# Mutating a nanobody against a ribonuclease HI family protein

The target was a ribonuclease HI family protein from Bacteria candidate phyla.

Target sequence: MYKLFTDGGARGNPGPAAIGAFIFDNEDNLAAFDGKYLGEATNNEAEYNALILGLTLANKEGIKEIDCFLDSELVVKQLNGQYLVKQEHLQKLKAEVQDLVFLFEKIAIHHVPREQNKHADRMVNVILDSIQ

Starting nanobody, numbered sequentially: QVQLVESGGGLVQAGGSLRLSCAASGITVSSYGMGWYRQAPGKERELVAGIGRVGGRTYYADSVKGRFTISRDNAKNTVYLQMNSLKPEDTAVYYCAANSGNFGGERYWGQGTQVTVSS

All structures were modelled, and every statement about binding came from a computed assessment of the interface rather than a measurement.

## Step 1: G33->A and F103->I

Mutating G33->A in CDR1 and F103->I in CDR3 was predicted to be advantageous. Binder G33 had no stable contact, whereas the methyl group of A33 rested on target F102. Binder F103 had spanned target L79, V97, V101, I107, A108 and I109, of which the smaller isoleucine kept V101 and I109.

Binder G104 lost its backbone hydrogen bond to target I107, but binder R53 and V54 gained contact with target A95, and R53 formed a salt bridge with target D99. These gains may have outweighed the losses, although neither mutation was tested alone. This variant became the template, the design on which further mutations were made.

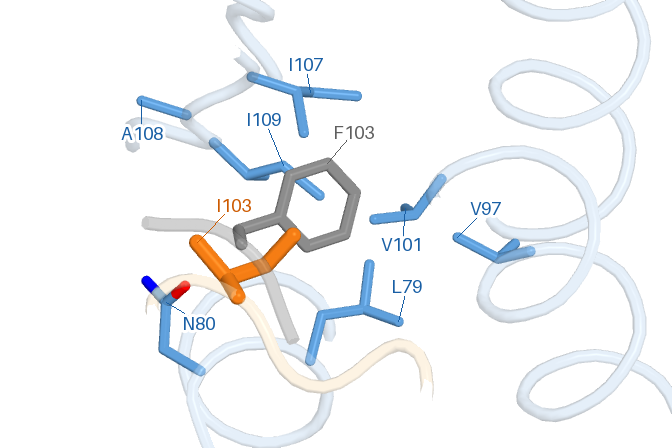
Binder F103->I is shown with the old side chain in gray, the new one in orange, and target residues including V101, I107 and I109 in blue. The close-ups each come from a single predicted structure, whose polar contacts are dashed; the text goes by what most predictions agree on, which may be fewer bonds.

## Step 2: S100->D and N102->M

The CDR3 pair S100->D and N102->M was predicted to be severely damaging. In the template, binder S100 grazed target Q98 and binder N102 hydrogen-bonded to it. The variant could not be placed reliably on the target and was discarded. Replacing a polar amide with methionine plausibly removed that bond.

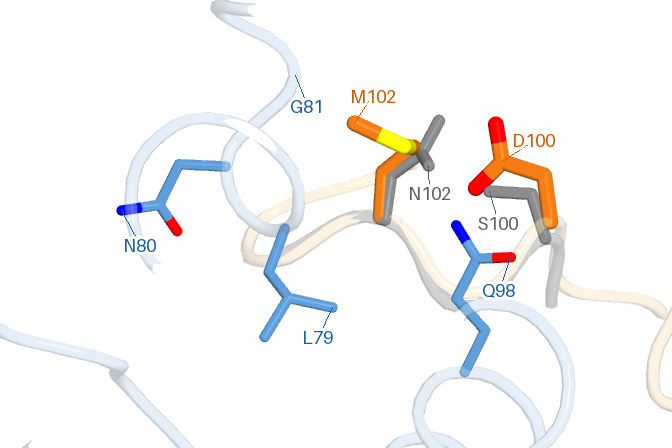
Binder N102->M and S100->D are shown with target L79, N80, G81 and Q98.

## Step 3: N99->G and S100->H

N99->G and S100->H, both in CDR3, were predicted to be strongly advantageous. Binder N99 had packed against target F102, which glycine only brushed, and histidine touched target Q98 as lightly as serine had. Binder R53 lost a hydrogen bond to target Q98, and binder A97 lost its packing on target F102. Since contacts were only lost, they did not explain the gain. Both mutations entered the template.

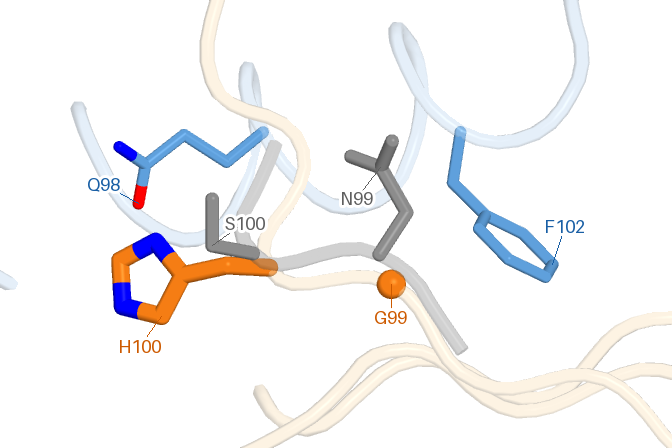
Binder N99->G and S100->H are shown beside target Q98 and F102.

## Step 4: G52->S and Y59->W

In CDR2, G52->S with Y59->W was predicted to be highly damaging. Binder S52 pressed against target D99, which glycine had scarcely reached. Binder Y59 had lain on target L100 and L103, while tryptophan kept L103 and exchanged L100 for target N59.

Binder V54 also lost contact with target E96, and binder N102 lost its hydrogen bond to target Q98. Added bulk at either site may have shifted the nanobody on the target helix. The template was retained.

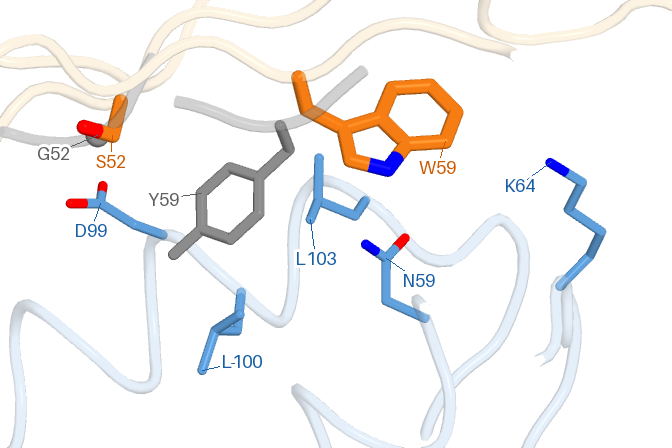
Binder Y59->W and G52->S are shown with target N59, K64, D99, L100 and L103.

## Step 5: G99->A and I103->F

The CDR3 mutations G99->A and I103->F were predicted to be tolerated, with essentially no change. Binder A99 packed on target F102 more fully than glycine had, and binder A97 regained its packing there. The restored phenylalanine added target L79, V97, I107 and A108 to the V101 and I109 covered by isoleucine. This broader footprint brought no net predicted benefit, so the template was unchanged.

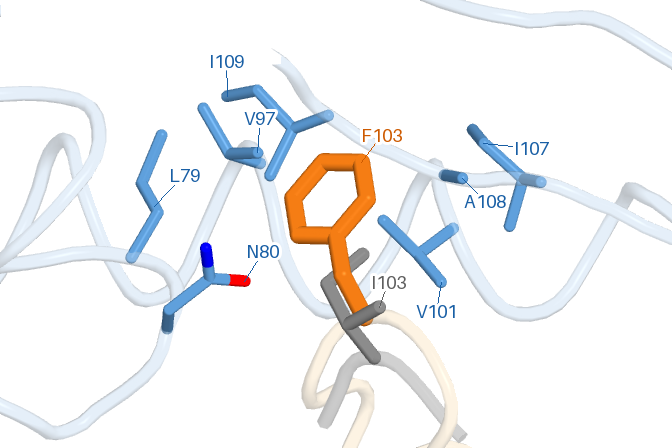
Binder I103->F is shown among target L79, V97, V101, I107, A108 and I109.

## Step 6: G35->I and R107->L

Combining G35->I in CDR1 with R107->L in CDR3 was predicted to be severely damaging. Binder R107 had packed on target F102 and hydrogen-bonded to the backbone of target F102 and F104, while binder G35 lay just within reach of F102. No dependable pose emerged, and the pair was dropped. A leucine side chain cannot donate hydrogen bonds, and isoleucine may have crowded the target's ring.

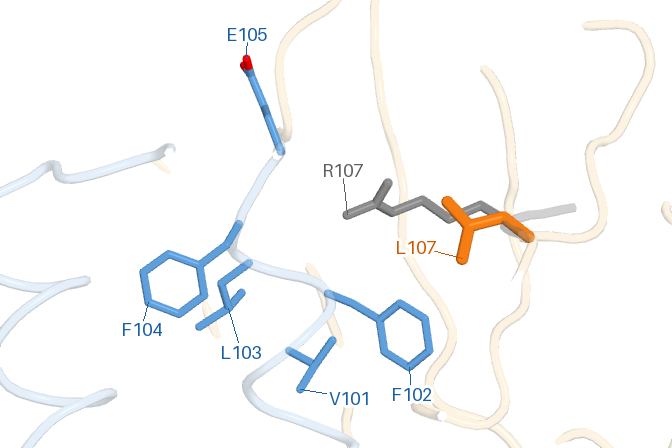
Binder R107->L is shown beside target V101 through E105.

## Step 7: G35->V and R107->F

At the same positions, G35->V and R107->F were also predicted to be highly damaging. The modelled complex was again too uncertain to assign contacts, and the template stood. Like the previous pair, this one removed arginine's hydrogen-bond donors and put a branched side chain near target F102, so the two possible causes remained unseparated.

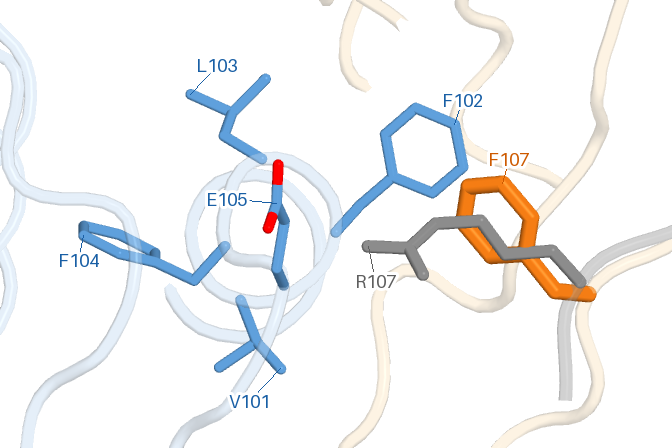
Binder R107->F, laid onto the template's pose, is shown with target V101 through E105.

## Step 8: Y59->F and A97->K

Y59->F in CDR2 and A97->K in CDR3 were predicted to be strongly damaging. Binder F59 held target L103 but lost target L100. Binder K97 packed on target F102, which alanine had only skimmed, and bonded to its backbone, while binder R107 lost both of its hydrogen bonds to the target backbone.

The framework gained hydrogen bonds from Y37 to target L103 and from R45 to target K64, plus a salt bridge from E44 to that lysine. These evidently did not compensate, and binder K97 may have displaced R107 from a more useful arrangement. Neither mutation was kept.

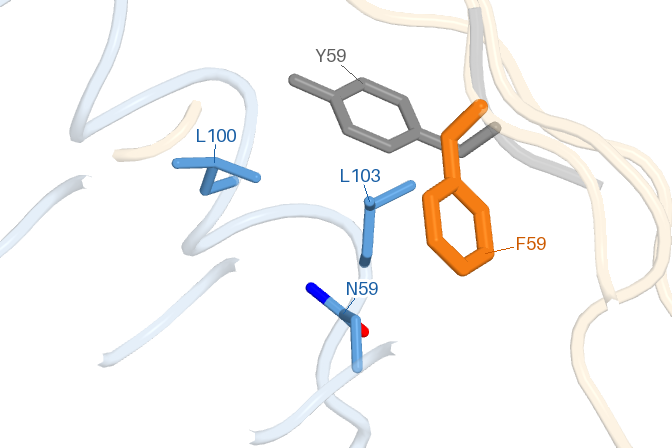
Binder Y59->F is shown with target N59, L100 and L103.

## Step 9: I103->V and R107->V

Shortening two CDR3 side chains through I103->V and R107->V was predicted to be damaging. Binder V103 still reached target I109 but no longer target V101. Binder V107 made none of arginine's hydrogen bonds and only grazed target F102. Either loss could have accounted for the decline, and the template was kept.

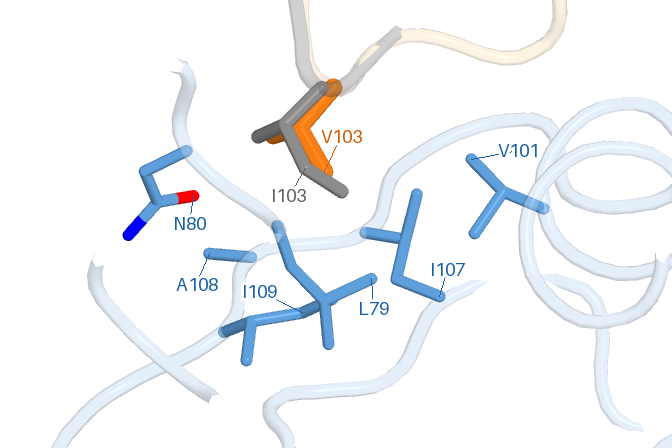
Binder I103->V is shown with target residues including V101, I107 and I109.

## Step 10: M34->V and Y59->I

The prediction for M34->V in CDR1 with Y59->I in CDR2 was that they were damaging. Binder position 34 remained marginal to target F102, and binder I59 retained target L103 without L100. Binder A33 gained contact with target D99, but binder V54 lost its packing on target A95 and E96 and its backbone hydrogen bond to D99. This suggested a looser fit of CDR2 against the helix, and the variant was set aside.

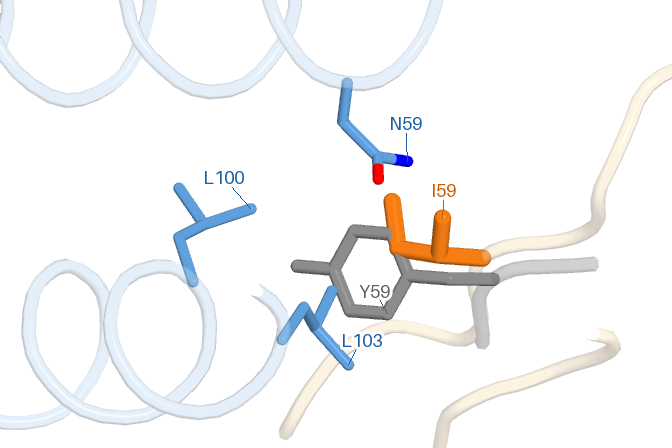
Binder Y59->I is shown near target N59, L100 and L103.

## Step 11: V54->T and G101->I

V54->T in CDR2 together with G101->I in CDR3 was predicted to be severely damaging. In the template, binder V54 packed along target K92, A95 and E96 and made a backbone hydrogen bond to target D99. Binder G101 lightly touched target Q98, V101 and F102.

The variant had no reliable binding mode and was not adopted. Threonine added polarity at a packing site, and isoleucine may not have fitted where glycine had been.

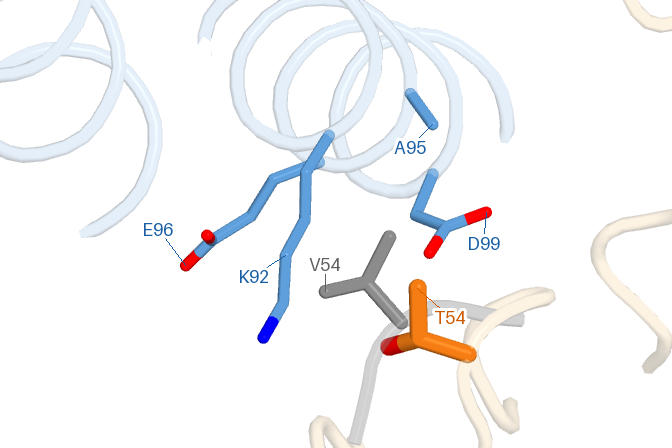
Binder V54->T, laid onto the template's pose, is shown with target K92, A95, E96 and D99.

## Step 12: Y59->G and G101->A

Pairing Y59->G in CDR2 with G101->A in CDR3 was predicted to be highly damaging. Glycine removed the ring that had covered target L100 and L103, and alanine added a methyl group close to the target helix. With no trustworthy pose, lost packing and crowding both remained conjectures. The template was retained.

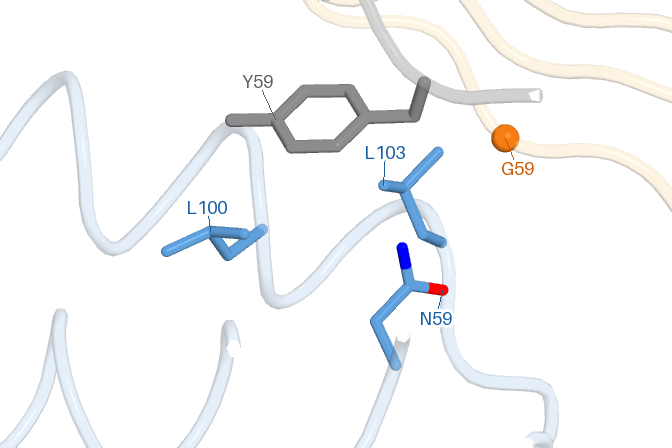
Binder Y59->G is shown alongside target N59, L100 and L103.

## Step 13: A98->G and N102->S

Within CDR3, A98->G and N102->S were predicted to be strongly damaging. Binder position 98 stayed at the fringe of target F102. Binder S102 lay against target N80 instead of hydrogen-bonding to target Q98, which bonded to the backbone of binder G101. Binder Y59 also lost target L100. The shorter serine or the more flexible glycine may have rearranged the loop, and neither was carried forward.

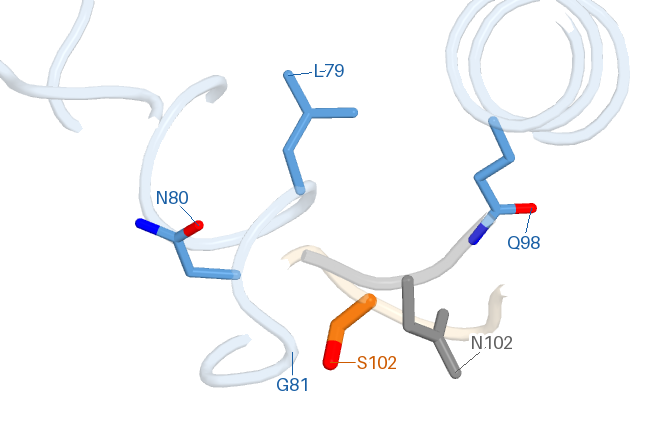
Binder N102->S is shown with target L79, N80, G81 and Q98.

## Step 14: Y59->N and G99->A

Y59->N in CDR2 and G99->A in CDR3 were predicted to be severely damaging. The variant could not be positioned with confidence and was rejected. Because G99->A had been part of the tolerated pair in step 5, the likelier cause was placing a small polar amide where tyrosine had covered target L100 and L103.

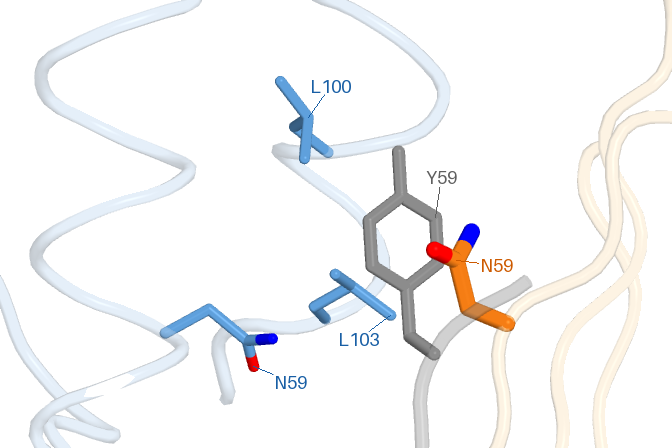
Binder Y59->N is shown beside target N59, L100 and L103.

## Step 15: R53->Y and N102->Y

Two tyrosine substitutions, R53->Y in CDR2 and N102->Y in CDR3, were predicted to be highly damaging. Binder R53 had packed on target A95 and held target D99 through a salt bridge and a backbone hydrogen bond, while binder N102 had bonded to target Q98. No credible pose was found, possibly because one ring removed the positive charge and the other exceeded the space of a compact amide. The template was unchanged.

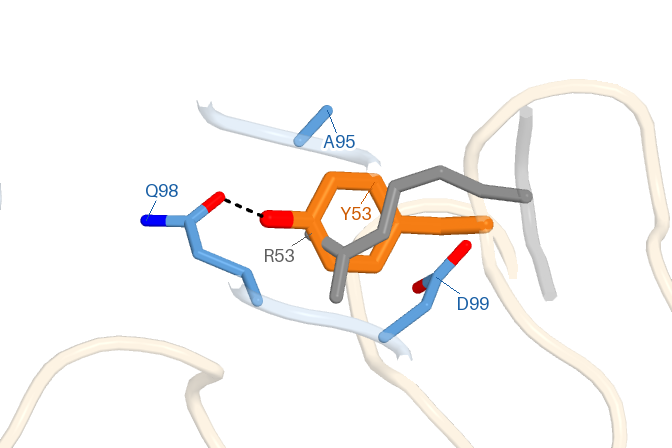
Binder R53->Y is shown with target A95, Q98 and D99.

## Step 16: A33->S and G52->R

Introducing A33->S in CDR1 and G52->R in CDR2 was predicted to be severely damaging. Binder A33 had rested on target F102, and binder G52 had just touched target D99. Although arginine could in principle pair with that aspartate, the variant's placement was uncertain and it was dropped. Together with step 4, this hinted at little room at binder position 52, though a serine hydroxyl beside target F102 may also have contributed.

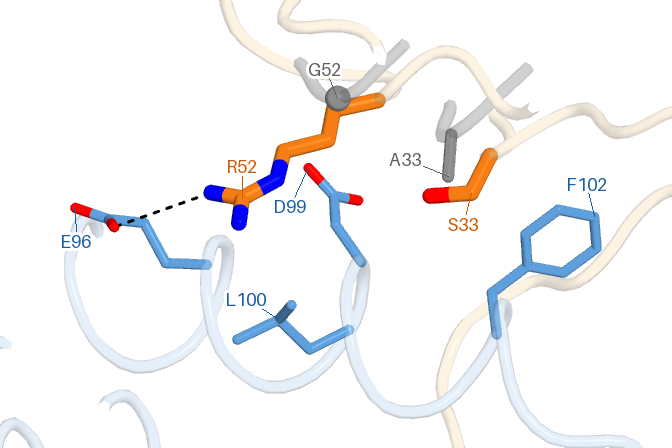
Binder A33->S and G52->R are shown with target E96, D99, L100 and F102.

## Step 17: H100->D and G105->S

H100->D and G105->S in CDR3 were predicted to be advantageous. Binder D100, like the histidine, only brushed target Q98, and binder position 105 had no persistent target contact before or after. The contacts therefore left the gain unexplained. Both mutations joined the template. The acceptance of aspartate here pointed to N102->M as the likelier problem in step 2, although the surrounding sequence differed.

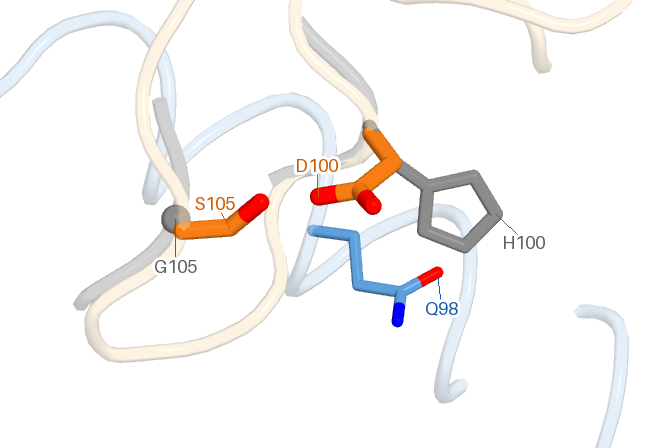
Binder H100->D and G105->S are shown with target Q98.

## The resulting design

The template after step 17 was the best design overall, with a confidently modelled interface and far better predicted binding than the start. Its net mutations were G33->A, N99->G, S100->D, F103->I and G105->S.

Final sequence: QVQLVESGGGLVQAGGSLRLSCAASGITVSSYAMGWYRQAPGKERELVAGIGRVGGRTYYADSVKGRFTISRDNAKNTVYLQMNSLKPEDTAVYYCAAGDGNIGSERYWGQGTQVTVSS

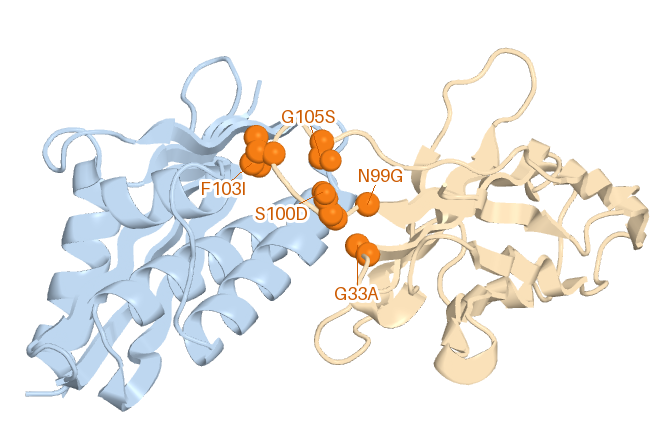
The whole final complex is shown with the target in pale blue, the binder in pale orange, and side chains that differ from the start as orange spheres.

## What the predictions favored

The predictions favored a binder that combined polar and hydrophobic contacts along the target's helical stretch from A95 to L103. The polar contacts came from a positive side chain at binder position 53 for target D99, a compact amide at 102 for target Q98, and arginine at 107 for the backbone of target F102 and F104. Packing came from binder A33 on target F102, V54 on target A95 and E96, L47 on target L103, and Y59 across target L100 and L103. At binder position 103, either isoleucine or phenylalanine bridged target V101 and I109.

The predictions disfavored every variant that replaced binder R53, V54, Y59, N102 or R107, or enlarged binder G35, G52 or G101. Because mutations came in pairs, these individual preferences remained inferences, best supported at the repeatedly tested positions 59, 102 and 107. Extra contacts alone did not ensure better predicted binding, and the favored designs kept these anchors with small side chains around target F102.